# Reading the interface between a minibinder and an acetyltransferase

The surface this binder covers centres on a patch of β-strands, where nonpolar side chains lie beside exposed backbone groups, with helices and loops around the rim. It belongs to a Gcn5-related N-acetyltransferase from Cyanobacteriota, and the binder is a 63-residue miniprotein.

Target sequence: MDLESNWPQGYHLVQGSSLDRARLVATIGSAYAELGATQLGHLTKTVELYLTSPSTLWWLEKSGSTARVGFTATQSDTLGCLWLGPSINQLTGELQAYIYLVYVAPTYRRQGLGRKLMEHAKQWASHEGYSQLSLQVFTKNAPALKLYKSLGYQTQATLLTLEV

Starting binder: MPFSPEEERRRERARRQVEKQIEEYKRRAAAGDEKGKNILRALLSLYDRYFVNGARFFALILI

The binder's first helix sets V18 and Q21 against the strands. Its second helix runs across the site from K35 to Y50, and a loop follows as a tail. Each step compares a variant with the current lead, the best design up to that point. All structures and binding effects here are predicted rather than measured, and could be mistaken.

## Q21→I

Is Q21→I, in the first helix, favourable or unfavourable for binding? Strongly unfavourable, the prediction says.

The glutamine hydrogen-bonds to the backbone of target G93 and L95 and rests against target E94. An isoleucine side chain cannot make such bonds, and the variant cannot be placed reliably on the target. Q21 probably acts as an anchor, and it stays.

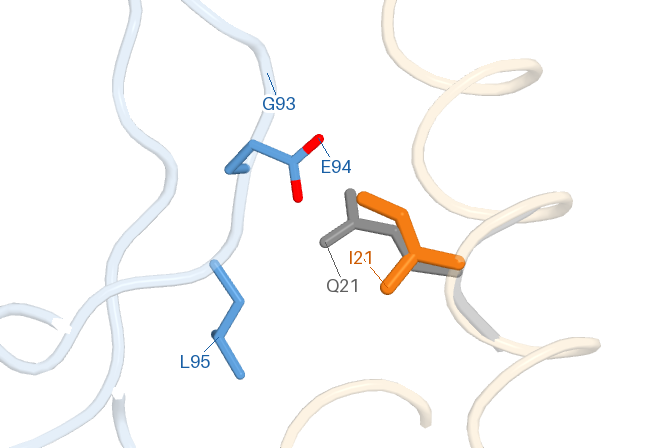
Q21→I laid onto the earlier pose, with the old side chain gray, the new one orange, and target G93, E94 and L95 blue. In every panel, a dashed line is a polar contact in that particular model; a bond that most other predictions lack is treated as absent in the text.

## A59→D

Say we put A59→D into the tail: gain, loss, or no real change in binding? A predicted gain.

The alanine has no lasting contact, whereas the aspartate lies against target Y98. Elsewhere, binder S45 meets target P54, binder F51 meets target I88, and the backbone of binder F58 bonds to target Y50. The aspartate may help the surrounding chain settle. This variant becomes the current lead.

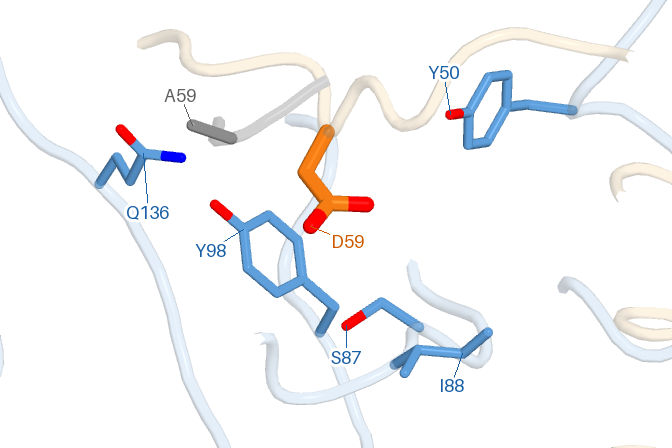
A59→D, with the old binder laid onto the new pose, near target Y50, I88 and Y98.

## A42→I and R49→M

After A42→I and R49→M in the second helix, does the binder attach better than before? No, it is predicted to attach less well.

Isoleucine keeps the alanine's contacts with target P86 and L95 and adds P54 and Y130. Methionine keeps the arginine's contact with target L49 but loses target Y50, while binder L46 parts from target L95. Crowding at 42 or the missing arginine could be responsible, and neither mutation is kept.

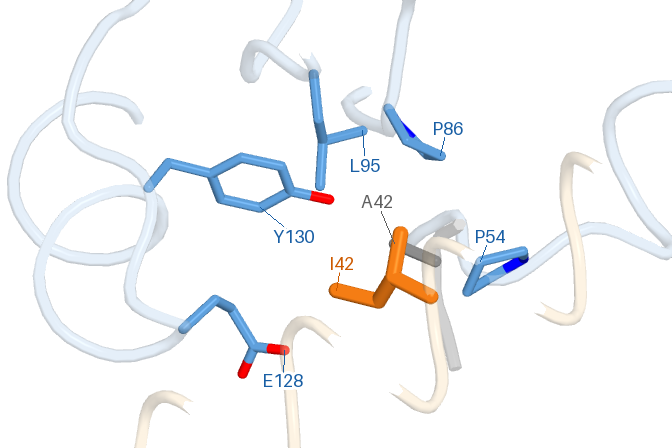
A42→I among target P54, P86, L95 and Y130.

## L60→F

Is L60→F, in the tail, favourable or unfavourable? Neither; it looks neutral in the model.

Both side chains touch target T46 and W83. The ring gives up target Y100, while binder I63 picks up target L35. This looks like an even trade between nonpolar contacts, and the current lead is unchanged.

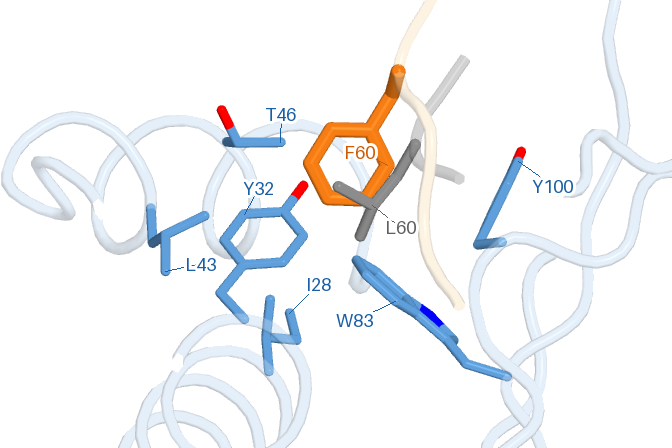
L60→F beside target T46, W83 and Y100.

## L46→Q and R49→F

Suppose the second helix carries L46→Q and R49→F: gain, loss, or no real change? A loss in predicted binding.

Binder L46 sits on target P86, S87, I88 and L95, and glutamine loses the last of these. Phenylalanine, like the arginine, touches target L49 and Y50, but the hydrogen bonds from binder Y50 and F58 to target Y50 disappear. A polar amide may suit the mostly nonpolar strand patch poorly, although the two effects cannot be separated. Both mutations are dropped.

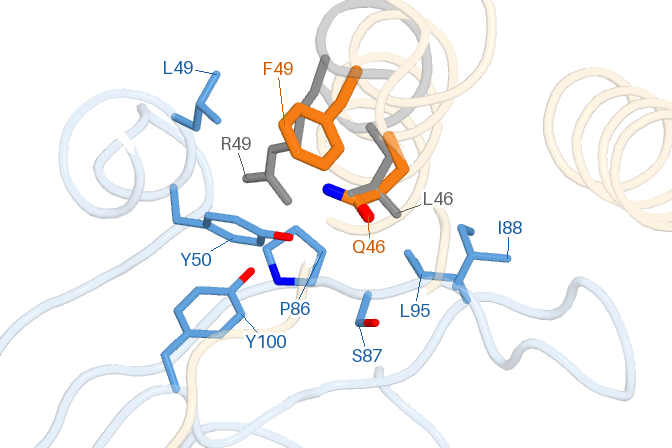
L46→Q and R49→F with target L49, Y50, P86, I88 and L95.

## I63→M

With I63→M at the tip of the tail, does the binder hold on better? No, it is expected to hold about as before.

Isoleucine rests on target N141 and A144. The more flexible methionine only brushes a wider area, including target L35, F138 and Y148, and binder L60 loses target W83. Glancing contacts seem to add little, so I63 remains.

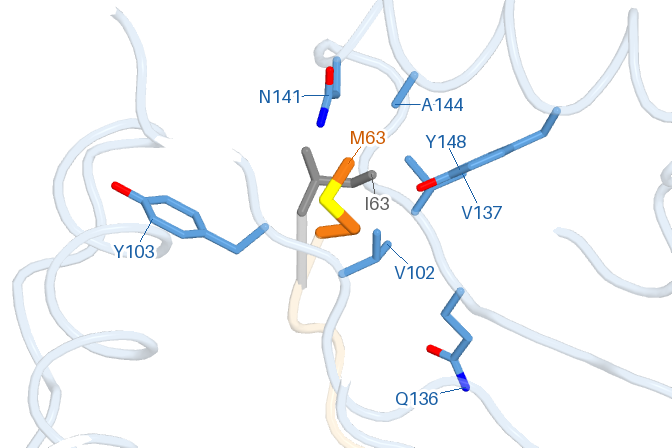
I63→M near target V102, N141, A144 and Y148.

## F58→E and L60→F

Are the tail mutations F58→E and L60→F together favourable or unfavourable? Favourable, by prediction.

F58 bonds to target Y50 through its backbone, whereas the glutamate only grazes that residue. F60 keeps the leucine's contacts with target T46, W83 and Y100 and adds target Y50. Binder L62 also gains target I99, L135 and Q136.

Since L60→F alone looks neutral, the benefit probably comes from the glutamate or from the combination, perhaps by repositioning the tail. Both mutations enter the current lead.

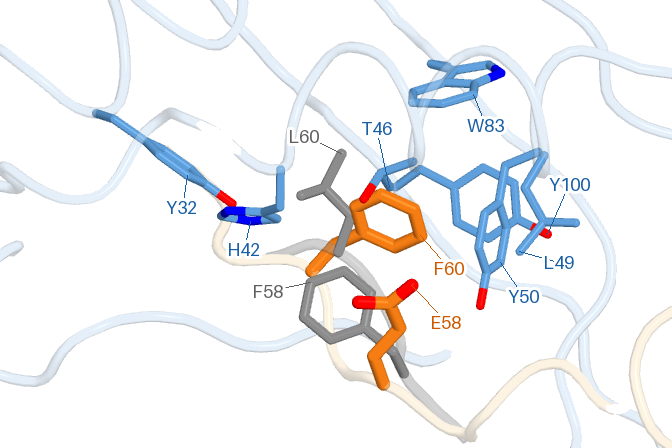
F58→E and L60→F with target T46, Y50, W83 and Y100.

## F57→D

Say we introduce F57→D in the tail: gain, loss, or no real change? A computed loss.

The ring lies against target I88 and Q90. Aspartate hydrogen-bonds to Q90 but leaves I88, and the tail shifts, with binder I61 replacing F60 on target T46 and W83. The new bond apparently does not repay the lost nonpolar contact, and F57 is retained.

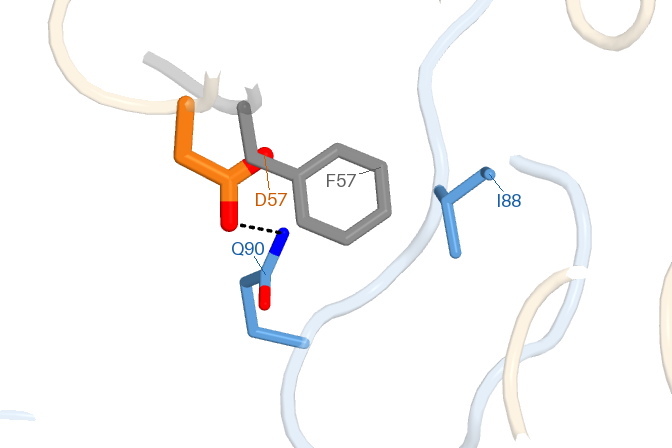
F57→D beside target I88 and Q90.

## I61→E

Does the binder attach better after I61→E, further along the tail? No, the model has it attaching about as before.

Isoleucine contacts target Y32 and F138, while glutamate merely skims target Q136. Binder S45 also loses target P54. The contacts do not explain why these losses cost so little, and the current lead stands.

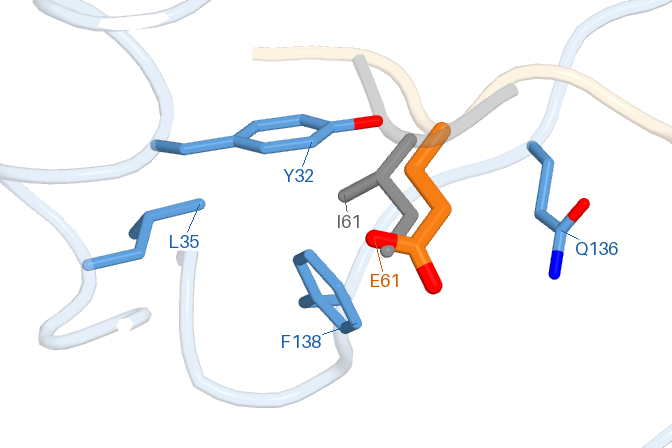
I61→E near target Y32, Q136 and F138.

## L46→V

Is L46→V, in the second helix, favourable or unfavourable? The prediction is favourable.

Valine covers the same target residues as leucine: P86, S87, I88 and L95. Its neighbours change more. Binder S45 gains a hydrogen bond to target T52, and binder R49 trades its packing against target L49 for bonds to the backbone of target L49 and P86. A shorter nonpolar side chain may let the helix sit more snugly. V46 is carried forward.

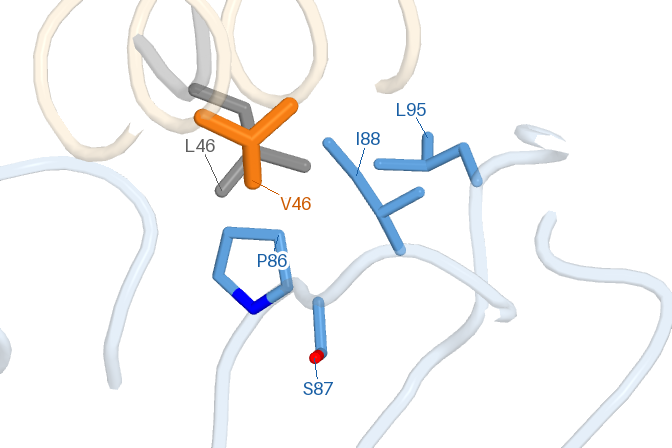
L46→V against target P86, S87, I88 and L95.

## R49→L

Suppose we make R49→L, one helical turn further on: gain, loss, or no real change? A modelled loss.

The arginine now bonds to target Y100 as well as to the backbone of target L49 and P86, and it leans on target Y50. Leucine touches target L49 and Y50 but cannot supply those bonds. The links from binder S45 to target T52 and from binder Y50 to target S87 also vanish. R49 appears to support a polar network, and it stays.

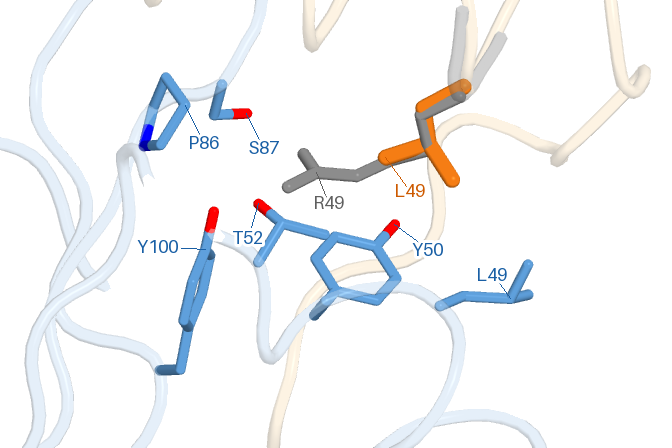
R49→L among target L49, Y50, T52, P86 and Y100.

## R49→L and F60→L

If R49→L comes with F60→L in the tail, does the binder attach better than the current lead? No, it is expected to attach less well.

In the current lead, F60 only brushes target Y32, T46 and Q136, whereas leucine settles against target Y50, Y98 and Y100. Yet the same hydrogen bonds disappear around binder position 49 as in the previous step, making R49→L the likely cause. Neither mutation is kept.

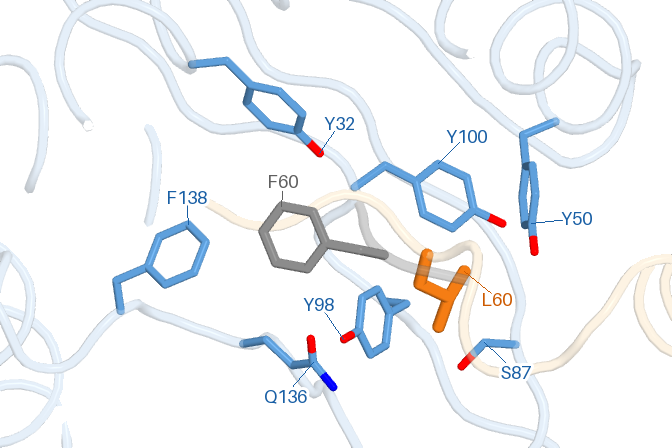
F60→L in the double variant, near target Y50, Y98 and Y100.

## F60→D

Is F60→D favourable or unfavourable? Neither; its predicted effect is neutral.

In place of the ring's faint contacts, aspartate hydrogen-bonds to target Y50 and S87 and touches target Y98. Meanwhile, binder R49 loses its bond to target L49, and binder Y50 loses its bond to target Y50. The gains and losses may cancel, and F60 remains.

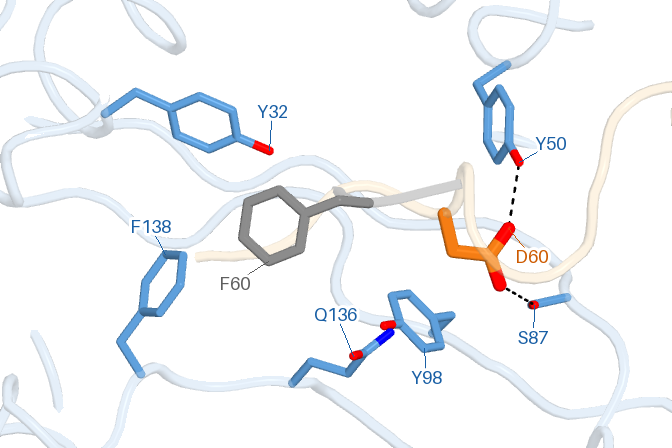
F60→D with target Y50, S87 and Y98.

## F60→S and L62→K

Say the tail takes both F60→S and L62→K: gain, loss, or no real change? No real change is predicted.

Serine finds no stable partner. Lysine exchanges the leucine's packing against target Y32 and L101 for Q136 and F138, while its backbone bonds to target Y32. The tail seems able to lie in several comparable ways, and the current lead is unchanged.

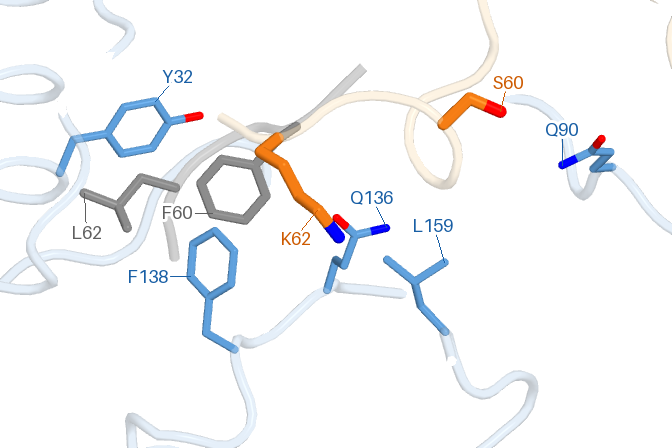
F60→S and L62→K, with the old binder laid onto the new pose, near target Y32, Q136 and F138.

## L62→F

Does L62→F, near the end of the tail, make the binder attach better? No, computed binding is about as before.

Phenylalanine keeps target Y32 and L101 and also reaches target I28 and Y100. There is evidently room for a ring, though the contacts do not show why it brings no benefit. L62 stays.

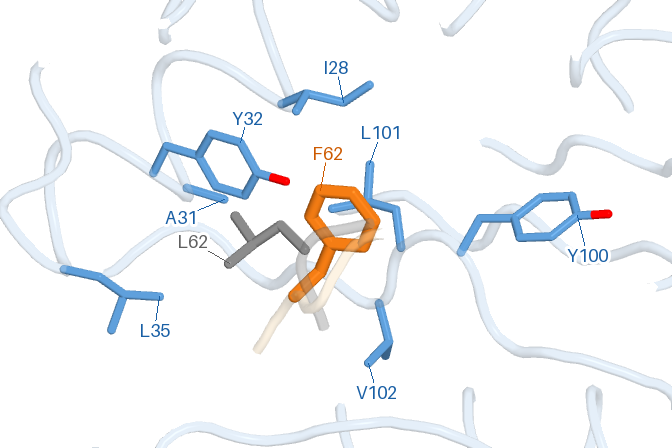
L62→F among target I28, Y32, Y100 and L101.

## V46→Y

Is V46→Y, back in the second helix, favourable or unfavourable? Strongly unfavourable in the model.

Of the valine's partners, target P86, S87, I88 and L95, tyrosine retains only I88. Binder A42 loses target L95, and binder S45 and R49 lose their bonds to target T52 and P86, respectively. The bulky ring probably props the helix off the strands, which fits valine's advantage over leucine. V46 is retained.

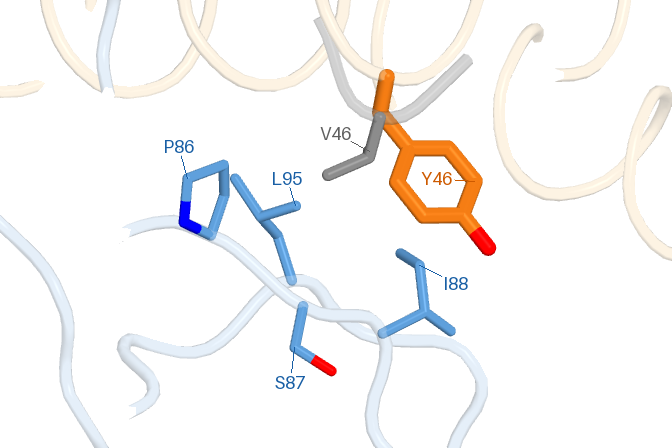
V46→Y beside target P86, S87, I88 and L95.

## K35→R

Suppose we place K35→R early in the second helix: gain, loss, or no real change? No real change in expected binding.

Lysine bonds to the backbone of target S126 and lies along H127, E128 and G129. Arginine moves the bond to the backbone of target H127 and still touches E128 and G129. Either long, positive side chain seems to suit this end of a target helix, and the current lead keeps lysine.

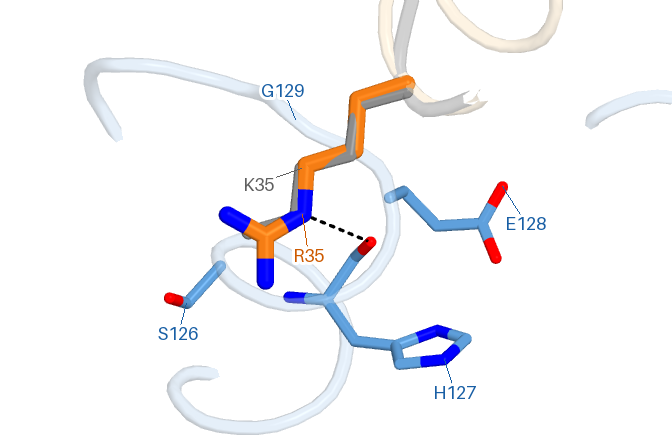
K35→R with target S126, H127, E128 and G129.

## I39→K

After I39→K in the same helix, does the binder hold on better? No, it is predicted to hold less well.

Lysine keeps the isoleucine's contacts with target L95, G129 and Y130 and adds a bond to the G129 backbone. However, binder K35 loses its hold on target S126, H127 and E128. Positive charges one turn apart may repel each other, or the partly nonpolar site may suit a charge poorly. I39 stays.

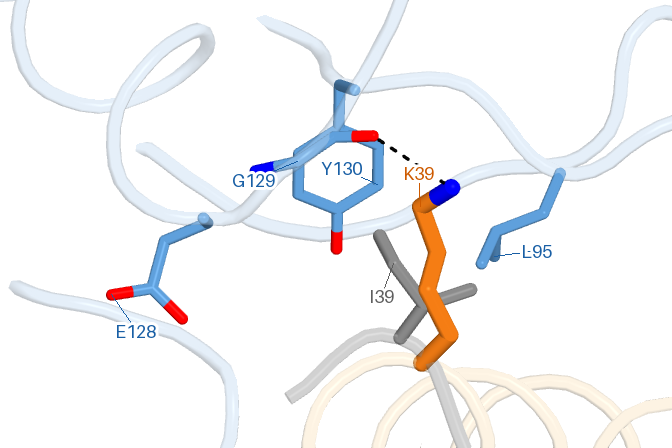
I39→K near target L95, E128, G129 and Y130.

## F60→L

Is F60→L on its own favourable or unfavourable? Neither; the prediction looks neutral.

Leucine replaces the ring's light contacts with packing against target Y50, Y98 and Y100, to no clear advantage, so F60 remains. This supports the inference that R49→L causes the loss when the two are combined.

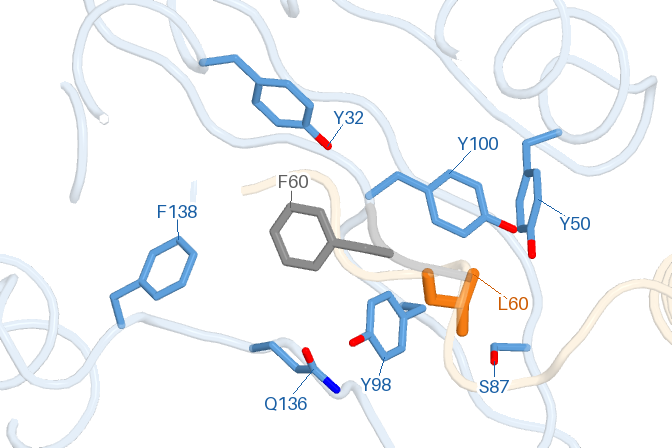
F60→L with target Y32, Y50, Y98 and Y100.

## What this target wants from a binder

The best design of the series carries L46→V, F58→E, A59→D and L60→F. Its predicted binding is far better than that of the start, and its interface is modelled with confidence.

Best binder: MPFSPEEERRRERARRQVEKQIEEYKRRAAAGDEKGKNILRALLSVYDRYFVNGARFEDFILI

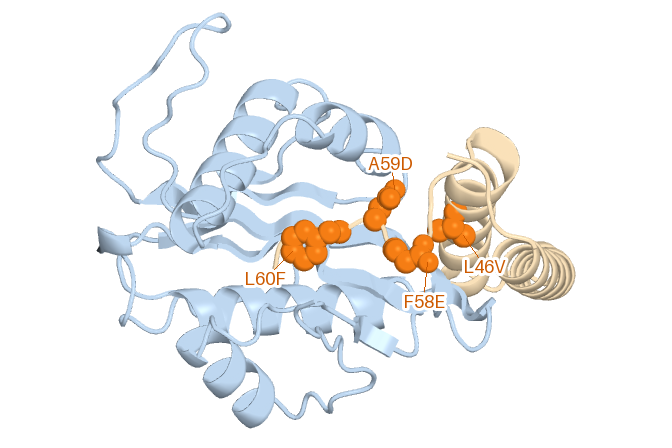
The whole final complex, with the target pale blue, the binder pale orange, and side chains that differ from the start as orange spheres.

The predictions favour a close nonpolar fit over target P86, I88 and L95, supplied by binder V18, I39, A42, L43 and V46. Position 46 does best with a small hydrophobic side chain: valine outranks leucine, and tyrosine falls far behind. Isoleucine is preferred to lysine at 39, and phenylalanine to aspartate at 57, beside target Q90.

Around that patch, they favour side chains that can hydrogen-bond to the target's backbone: glutamine at binder position 21, arginine at 49, and lysine or arginine at 35. In the tail they favour aspartate at 59, and glutamate at 58 alongside phenylalanine at 60, while positions 60 to 63 tolerate varied replacements.

The changes to avoid, on these predictions, are bulk at 46, a positive charge at 39, a negative charge at 57, and nonpolar replacements for Q21 or R49.